A minibinder and its variants against a HIT domain-containing protein

Target, a HIT domain-containing protein: MENLWAPWRMNYIKSDKTKECIFCTGPQANDDMGRKLLFRGEFSFVIINIYPYSNGHLMVSPYRHLSCLTDLSPEELAEIGLLTQKSMKILRDSYHPDGFNIGYNIGKSGGAGFEEHIHCHIVPRWTGDTNFMPVLADTKVHPEHIEATFQRLYPVFQELKI

Starting minibinder: DYFPANMTETFKIGGENVTFWIVLDKKSKKKAEKIQKKLDKLKKEFSEEISEEDLEELMEKILEIIKDIEKQ

The predicted pose of the binder on its target:
């Protein structure tokens, strides 16, 4: 794929926001392995990004489909922060990264009425990893198969207590 | 079209560099500048090194900054 921003991928995401939203459907699917869901909190959950920037790229998301920050409850906000902290500790022990990038998609995404489900990205980083571009990824240990990531992390997350 | 990530700030948390990045759409350039200024001020309020236990508080403060500015 020559272009990170392939238009057909964006249009597919817009077709049916709740039916196509992985953050809405993933927790309800009763199929953690298939959906790569690592942990269910009370107000939020942790999943693996299947299009990772680096090994162990995770996301923390509220269950509710929210695109407006004013609708996020204090409990959701607090739990997302806590799960990010706990995820970083688990990733440190599992992958030994040199640091992390944590990123947000805030506000609107896509066009035509699609509202992005808020989520926090957690991206492990290693000294000398050069970027998120596929052409440069071969200079570091990446990509791990998503299934291997799940098998590595799922048991650890299942023992997590918050 | 959306802007690429246009706000970054790095904190040292638990002995590791943690870089926050935020992606806003094109129409949010003025808001992005306001958010960046508040992130810089927030960084000055924290010590050079932040404990892992303070990460939750930091994330809450970052999100509140974004929420306040989105309301404007």
């Amino acid at each position: 794929m020559e272009n990170l921003w392939a238009p057909w991928r964006m249009n597919y995401i817009k077709s049916d926001k709740t039916k196509e939203c992985i953050f809405c459907t993933g927790p309800q699917a009763n199929d953690d392995m298939g959906r790569k869901l690592l942990f269910r909190g009370e107000f939020s959950f942790v999943i693996i990004n299947i299009y990772p920037y680096s090994n162990g790229h995770l996301m923390v998301s509220p269950y509710r489909h929210l695109s407006c920050l004013t609708d996020l409850s204090p409990e959701e906000l607090a739990e997302i922060g806590l799960l990010t902290q706990k995820s970083m500790k688990i990733l440190r022990d599992s992958y030994h990264p040199d640091g992390f990038n944590i990123g947000y998609n805030i506000g609107k995404s896509g066009g035509a009425g699609f509202e992005e489900h808020i989520h926090c990205h957690i991206v492990p980083r290693w000294t000398g990893d050069t970027n998120f571009m596929p052409v440069l990824a071969d200079t570091k240990v990446h990509p791990e198969h998503i299934e291997a990531t799940f098998q590595r992390l799922y048991p650890v997350f299942q023992e997590l207590k918050i | 079209d959306y802007f690429p990530a246009n706000m970054t700030e790095t904190f040292k948390i638990g002995g590791e560099n943690v870089t926050f990045w935020i992606v806003l759409d094109k129409k949010s350039k003025k808001k992005a500048e306001k958010i960046q200024k508040k992130l810089d001020k927030l960084k000055k309020e924290f010590s050079e090194e932040i404990s892992e236990e303070d990460l939750e508080e930091l994330m809450e403060k970052i999100l509140e900054i974004i929420k306040d500015i989105e309301k404007q």

Every structure and binding outcome here is a prediction from a computed model, not a measurement.

Step 1. With Trp21→Tyr, the binder was predicted to grip the target far worse. Trp21 sat on the binder's second strand, forming backbone hydrogen bonds with target Ile102 and Tyr104 and lying against target Asn101, Ile102, Gly103 and His121. The variant could not be placed reliably, so its contacts were unknown. Tyrosine's single ring may have covered too little of this surface. The starting sequence remained the working design.

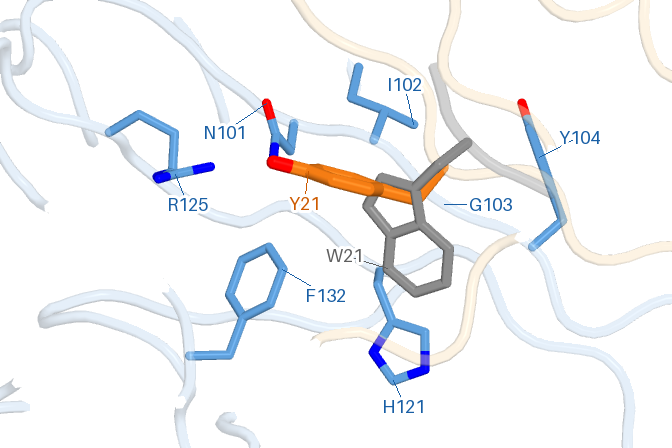
Trp21→Tyr laid onto the earlier pose, with the old side chain gray, the new one orange, and target residues including Asn101, Gly103 and His121 blue. Throughout, dashed lines are the polar contacts of just the one model drawn; a bond that most other predictions lack is treated as absent in the text.

Step 2. Tyr2→Ser appeared inconsequential for predicted binding. In the binder's N-terminal loop, tyrosine had rested against target Lys108 and Ser109, whereas serine found no lasting partner. This contact between loops seemed to contribute little, and Tyr2 was retained.

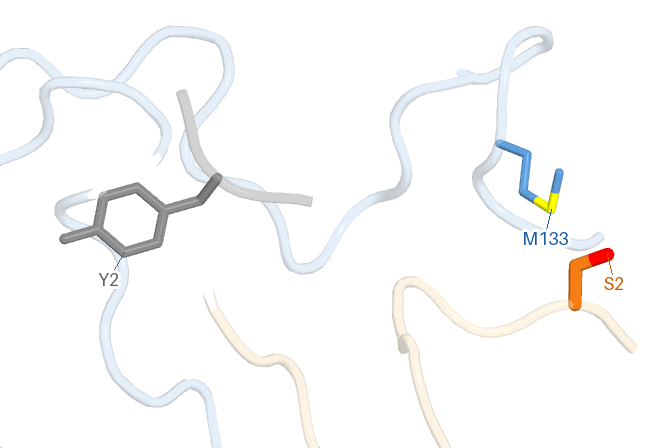
Tyr2→Ser near target Met133, with the old binder laid onto the new pose.

Step 3. For the Val23→Asn variant, the prediction was this: it bound the target better. Both residues, on the binder's second strand, made backbone hydrogen bonds with target Tyr104 and Ile106. Asparagine also touched and hydrogen-bonded to target Asn105, while binder Trp21 gained contacts with target Tyr104 and Asn105. An amide may have suited this polar neighbor, although the benefit could also have come from removing the branched, nonpolar valine. Asn23 entered the working design.

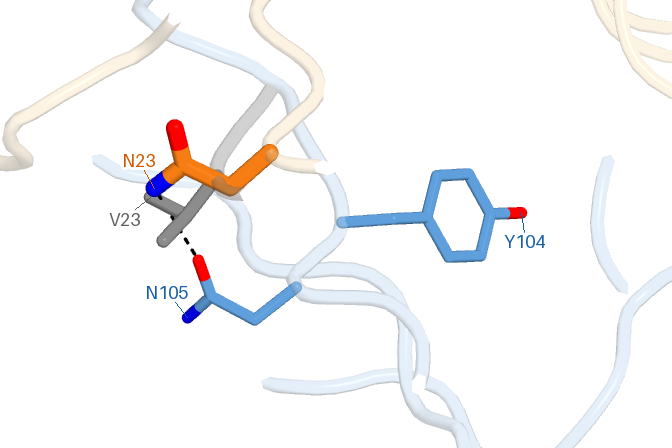
Val23→Asn beside target Tyr104 and Asn105.

Step 4. With Ile66→Met, the binder's modeled grip was about the same. Isoleucine, on the binder's second helix, had touched target Leu69 and Ile106; methionine kept only the former. Elsewhere, binder Phe3 gained a contact with target Asn101. Either nonpolar side chain seemed adequate for this hydrophobic patch, and Ile66 stayed.

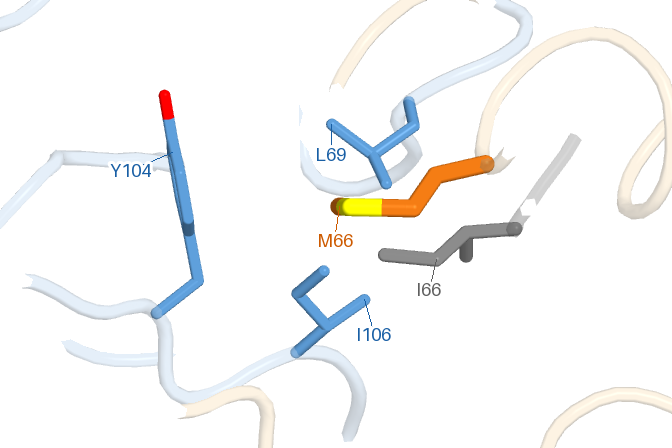
Ile66→Met with target Leu69, Tyr104 and Ile106.

Step 5. Glu16→Phe appeared to make little difference to computed binding. On the binder's second strand, glutamate had contacted target Arg92 and Asp98, forming a salt bridge with the arginine. Phenylalanine gave up the bridge and lay against target Arg92, Gly99 and Phe100, while a backbone hydrogen bond from binder Glu52 to target Gln85 disappeared. The new packing may have just offset the lost polar interactions. The mutation was not kept.

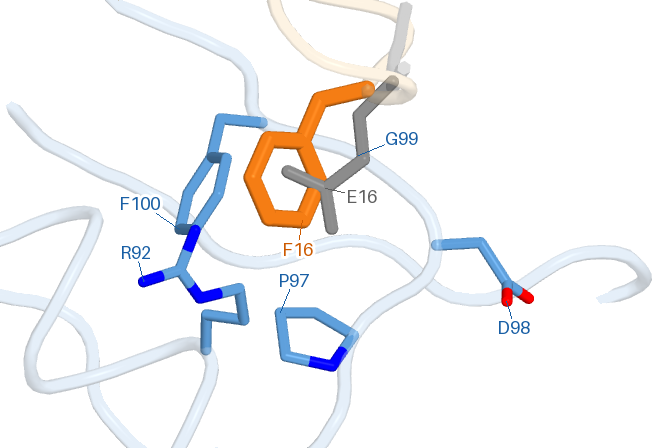
Glu16→Phe with target Arg92, Asp98, Gly99 and Phe100.

Step 6. The verdict on the Trp21→Asn variant was that it was expected to bind far worse. In the working design, tryptophan spanned the target strand from Asn101 to Asn105 and reached target His121. No dependable bound arrangement emerged with asparagine, whose small amide presumably could not replace the broad face of the indole ring. Trp21 remained.

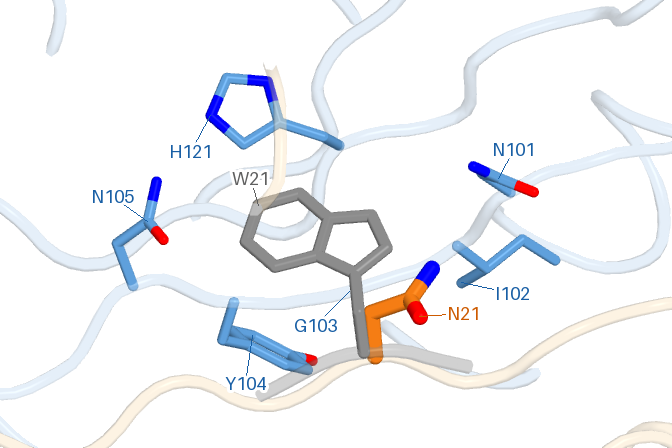
Trp21→Asn with target Asn101 through Asn105 and His121.

Step 7. With Trp21→Lys, the binder was predicted to hold the target far more weakly. Its position on the target was uncertain, so neither tryptophan's packing nor its backbone hydrogen bonds could be assumed to survive. Lysine is long but flexible and charged, and length was apparently no substitute for a large, flat ring system. The working design was unchanged.

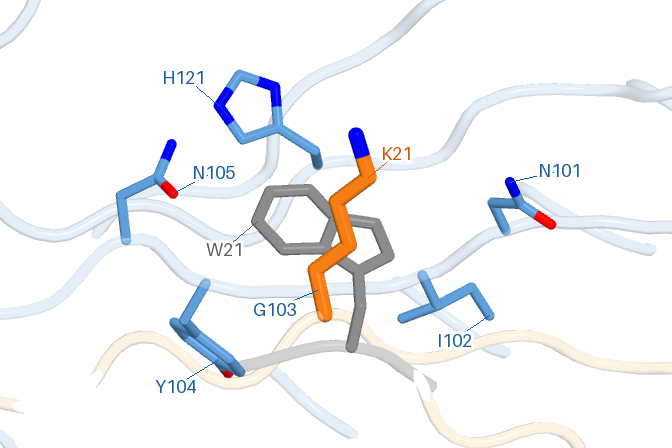
Trp21→Lys laid onto the earlier pose, with target Asn101 through Asn105 and His121.

Step 8. Asp1→Thr appeared neutral for predicted binding. The aspartate at the binder's N-terminus had formed a salt bridge with target Arg125, whereas threonine only grazed that residue and target Asn101. Binder Glu56 also gained a contact with target Leu82. Chain ends are often mobile, which may explain why the ion pair counted for little. Asp1 was retained.

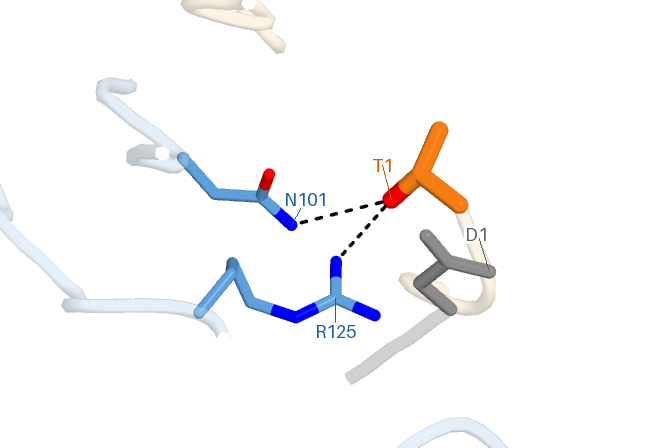
Asp1→Thr near target Asn101 and Arg125, with the old binder laid onto the new pose.

Step 9. As for the Ile22→Trp variant, it bound the target worse in the model. Isoleucine, on the binder's second strand, had touched target Ile106. Tryptophan kept that contact and added target Tyr104, but neighboring binder Asn23 no longer packed against target Asn105. The bulky ring may have disturbed the fit of the paired strands. Ile22 stayed.

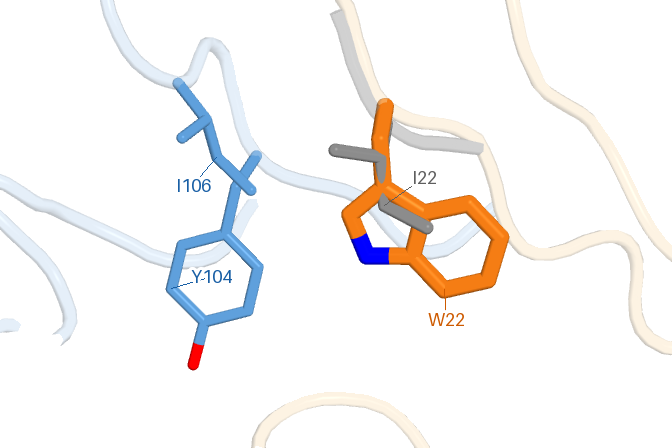
Ile22→Trp beside target Tyr104 and Ile106.

Step 10. With Glu56→Pro, the binder was predicted to grip the target far better. Both residues, early in the binder's second helix, lay against Gly81 in a target helix, so the contacts did not explain the gain. Glycine leaves room for a close approach, and a compact, uncharged ring may have fitted there better than a carboxylate that needs hydration. Because proline often disrupts helices, the result should not be generalized. Pro56 joined Asn23 in the working design.

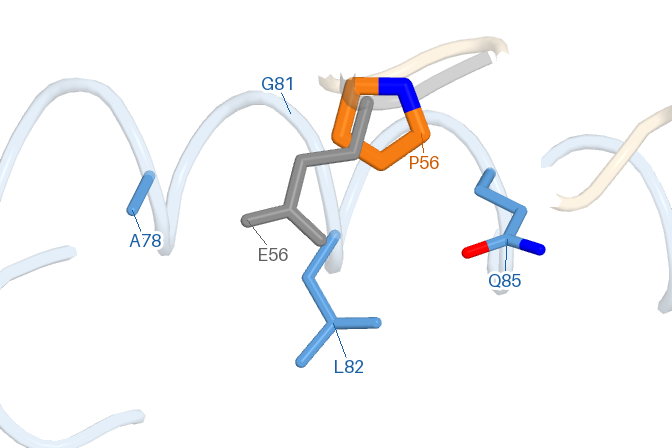
Glu56→Pro with target Ala78, Gly81, Leu82 and Gln85.

Step 11. Phe46→Tyr appeared inconsequential for modeled binding. Neither residue, in a binder loop, kept up any contact with the target, so the added hydroxyl had no evident partner across the interface. The mutation was not carried forward.

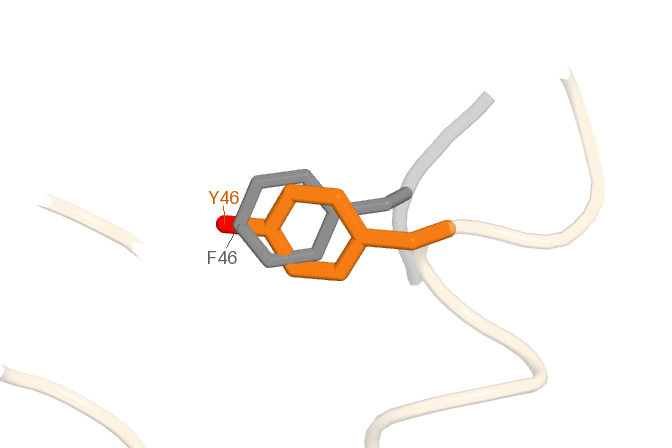
Phe46→Tyr, with no target residue close enough to be drawn.

Step 12. The prediction for the Phe20→Tyr variant was that it bound the target worse. Phenylalanine, on the binder's second strand, had rested on target Ile102, and tyrosine reached target Tyr104 as well. Binder Met59 gained contact with target Tyr104 as binder Leu63 lost it. Binder Ile66 parted from target Leu69, and binder Glu52 lost its backbone hydrogen bond to target Gln85. Accommodating a hydroxyl in these largely nonpolar surroundings may have shifted the binder's helix. Phe20 remained.

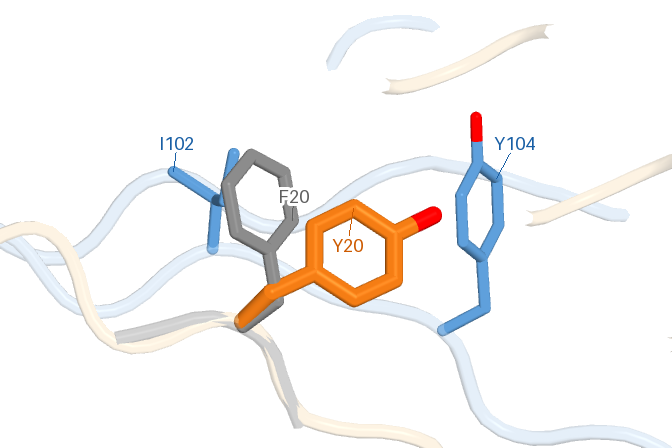
Phe20→Tyr beside target Ile102 and Tyr104.

Step 13. With Phe3→Ala, the binder was expected to hold the target about as well as before. The ring in the binder's N-terminal loop had touched target Tyr53, while alanine made no persistent contact. This aromatic pairing seemed dispensable, but removing it brought no advantage, and Phe3 stayed.

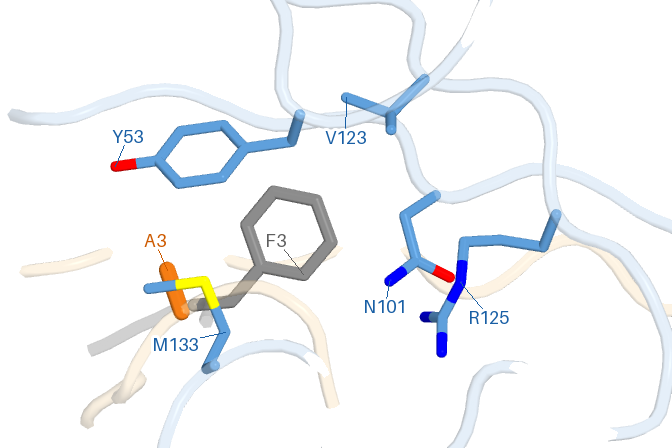
Phe3→Ala with target Tyr53, Asn101, Val123, Arg125 and Met133.

Step 14. Glu16→Leu appeared beneficial to predicted binding. Leucine gave up this strand position's salt bridge with target Arg92 but still lay against the arginine, and it added target Asp98, Gly99 and Phe100. The backbone of binder Gly14 also gained a hydrogen bond to target Arg92. Since phenylalanine had made little difference here, albeit in an earlier working design, leucine's size and shape probably mattered as well as its nonpolar character. Leu16 was carried forward with Asn23 and Pro56.

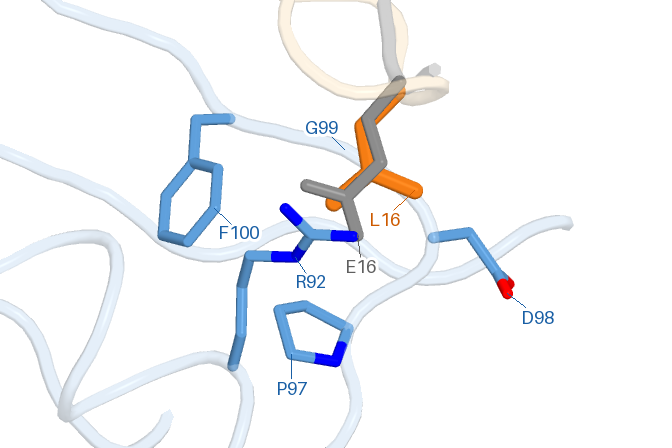
Glu16→Leu with target Arg92, Asp98, Gly99 and Phe100.

Step 15. For the Asp25→Thr variant, the computed result was this: it bound about the same. In the loop after the binder's second strand, aspartate had touched target Gly107 and hydrogen-bonded to the backbone of target Lys108. Threonine touched both, bonded to the backbone of target Gly107, and added a main-chain hydrogen bond with target Ile106. Binder Phe3 lost contact with target Tyr53. One polar arrangement seemed as serviceable as the other, and Asp25 was retained.

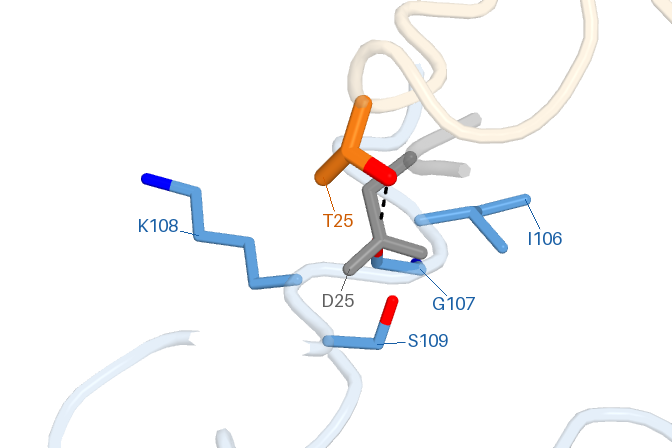
Asp25→Thr with target Ile106, Gly107, Lys108 and Ser109.

Step 16. With Thr19→Ile, the binder's predicted grip was essentially unchanged. Both residues, on its second strand, made backbone hydrogen bonds with target Phe100 and Ile102. Isoleucine added a contact with target Asn101, and binder Phe20 gained one with target Tyr104. The position probably contributed mainly through its backbone, which either β-branched residue could hold extended. Thr19 stayed.

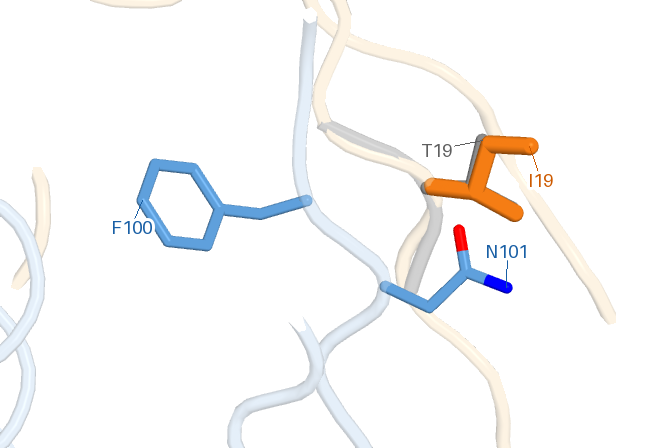
Thr19→Ile beside target Phe100 and Asn101.

Step 17. Asn23→Gly appeared to matter little for computed binding. Glycine preserved the strand's backbone hydrogen bonds with target Tyr104 and Ile106 but lost the packing and hydrogen bond with target Asn105. Binder Ile22 and Ile66 gained contacts with target Ile106, while binder Phe3 left target Tyr53. The new packing may have compensated, or the gain in step 3 may have owed more to losing valine than to acquiring an amide. Asn23 remained.

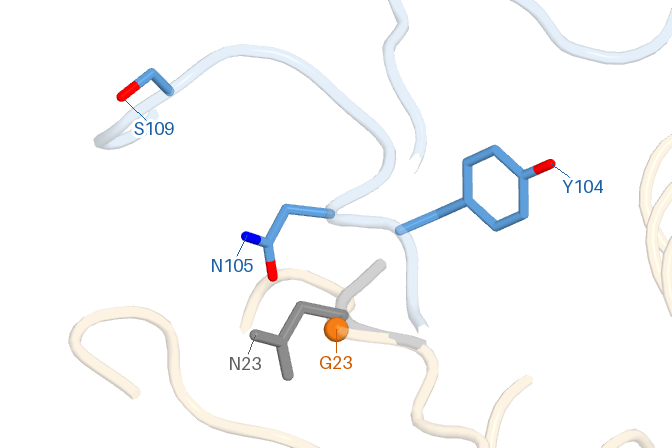
Asn23→Gly with target Tyr104, Asn105 and Ser109.

Step 18. As for the Phe3→Tyr variant, it was predicted to bind about the same. Phenylalanine had reached from the binder's N-terminal loop to target Tyr53, whereas tyrosine settled on no target residue. As with alanine, losing this contact seemed to cost little. The working design was unchanged.

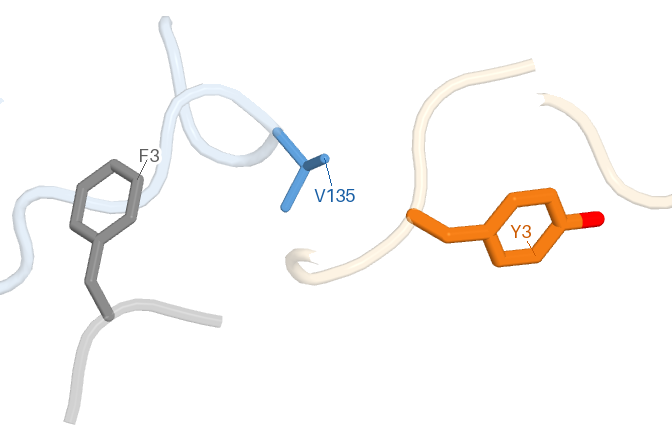
Phe3→Tyr near target Val135, with the old binder laid onto the new pose.

The best design of the series carried Glu16→Leu, Val23→Asn and Glu56→Pro. It was predicted to bind far better than the starting minibinder, and its interface was modeled with confidence.

Its sequence: DYFPANMTETFKIGGLNVTFWINLDKKSKKKAEKIQKKLDKLKKEFSEEISEEDLPELMEKILEIIKDIEKQ

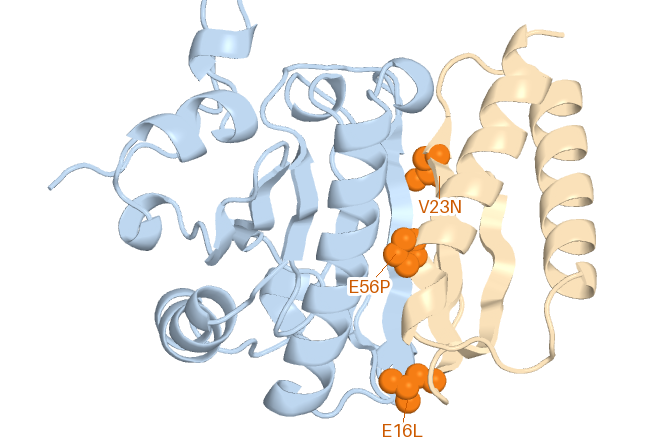
The whole final complex, with the target pale blue, the binder pale orange, and the side chains that differ from the start as orange spheres.

The predictions favored a binder strand paired with the target's strand, through backbone hydrogen bonds from binder positions 17, 19, 21 and 23 to target Phe100, Ile102, Tyr104 and Ile106. Along the binder strand, they strongly favored tryptophan at 21, and preferred leucine at 16, phenylalanine at 20 and isoleucine at 22. At 23, asparagine ranked above valine, and glycine served about as well as asparagine.

Beside the strand, the modeled binder helix laid nonpolar Leu55, Met59, Leu63 and Ile66 against the target's helices. Of these, only position 66 was varied, and it tolerated methionine. Facing target Gly81, proline was strongly favored over glutamate at binder position 56. The mutations tried at binder loop positions 1, 2, 3, 25 and 46 made little difference.

The changes to avoid, according to the predictions, all lay in the middle of the binder's pairing strand: a smaller side chain in place of Trp21, a hydroxyl on the ring at 20, or a bulky aromatic at 22, even though the last two reached more of the target.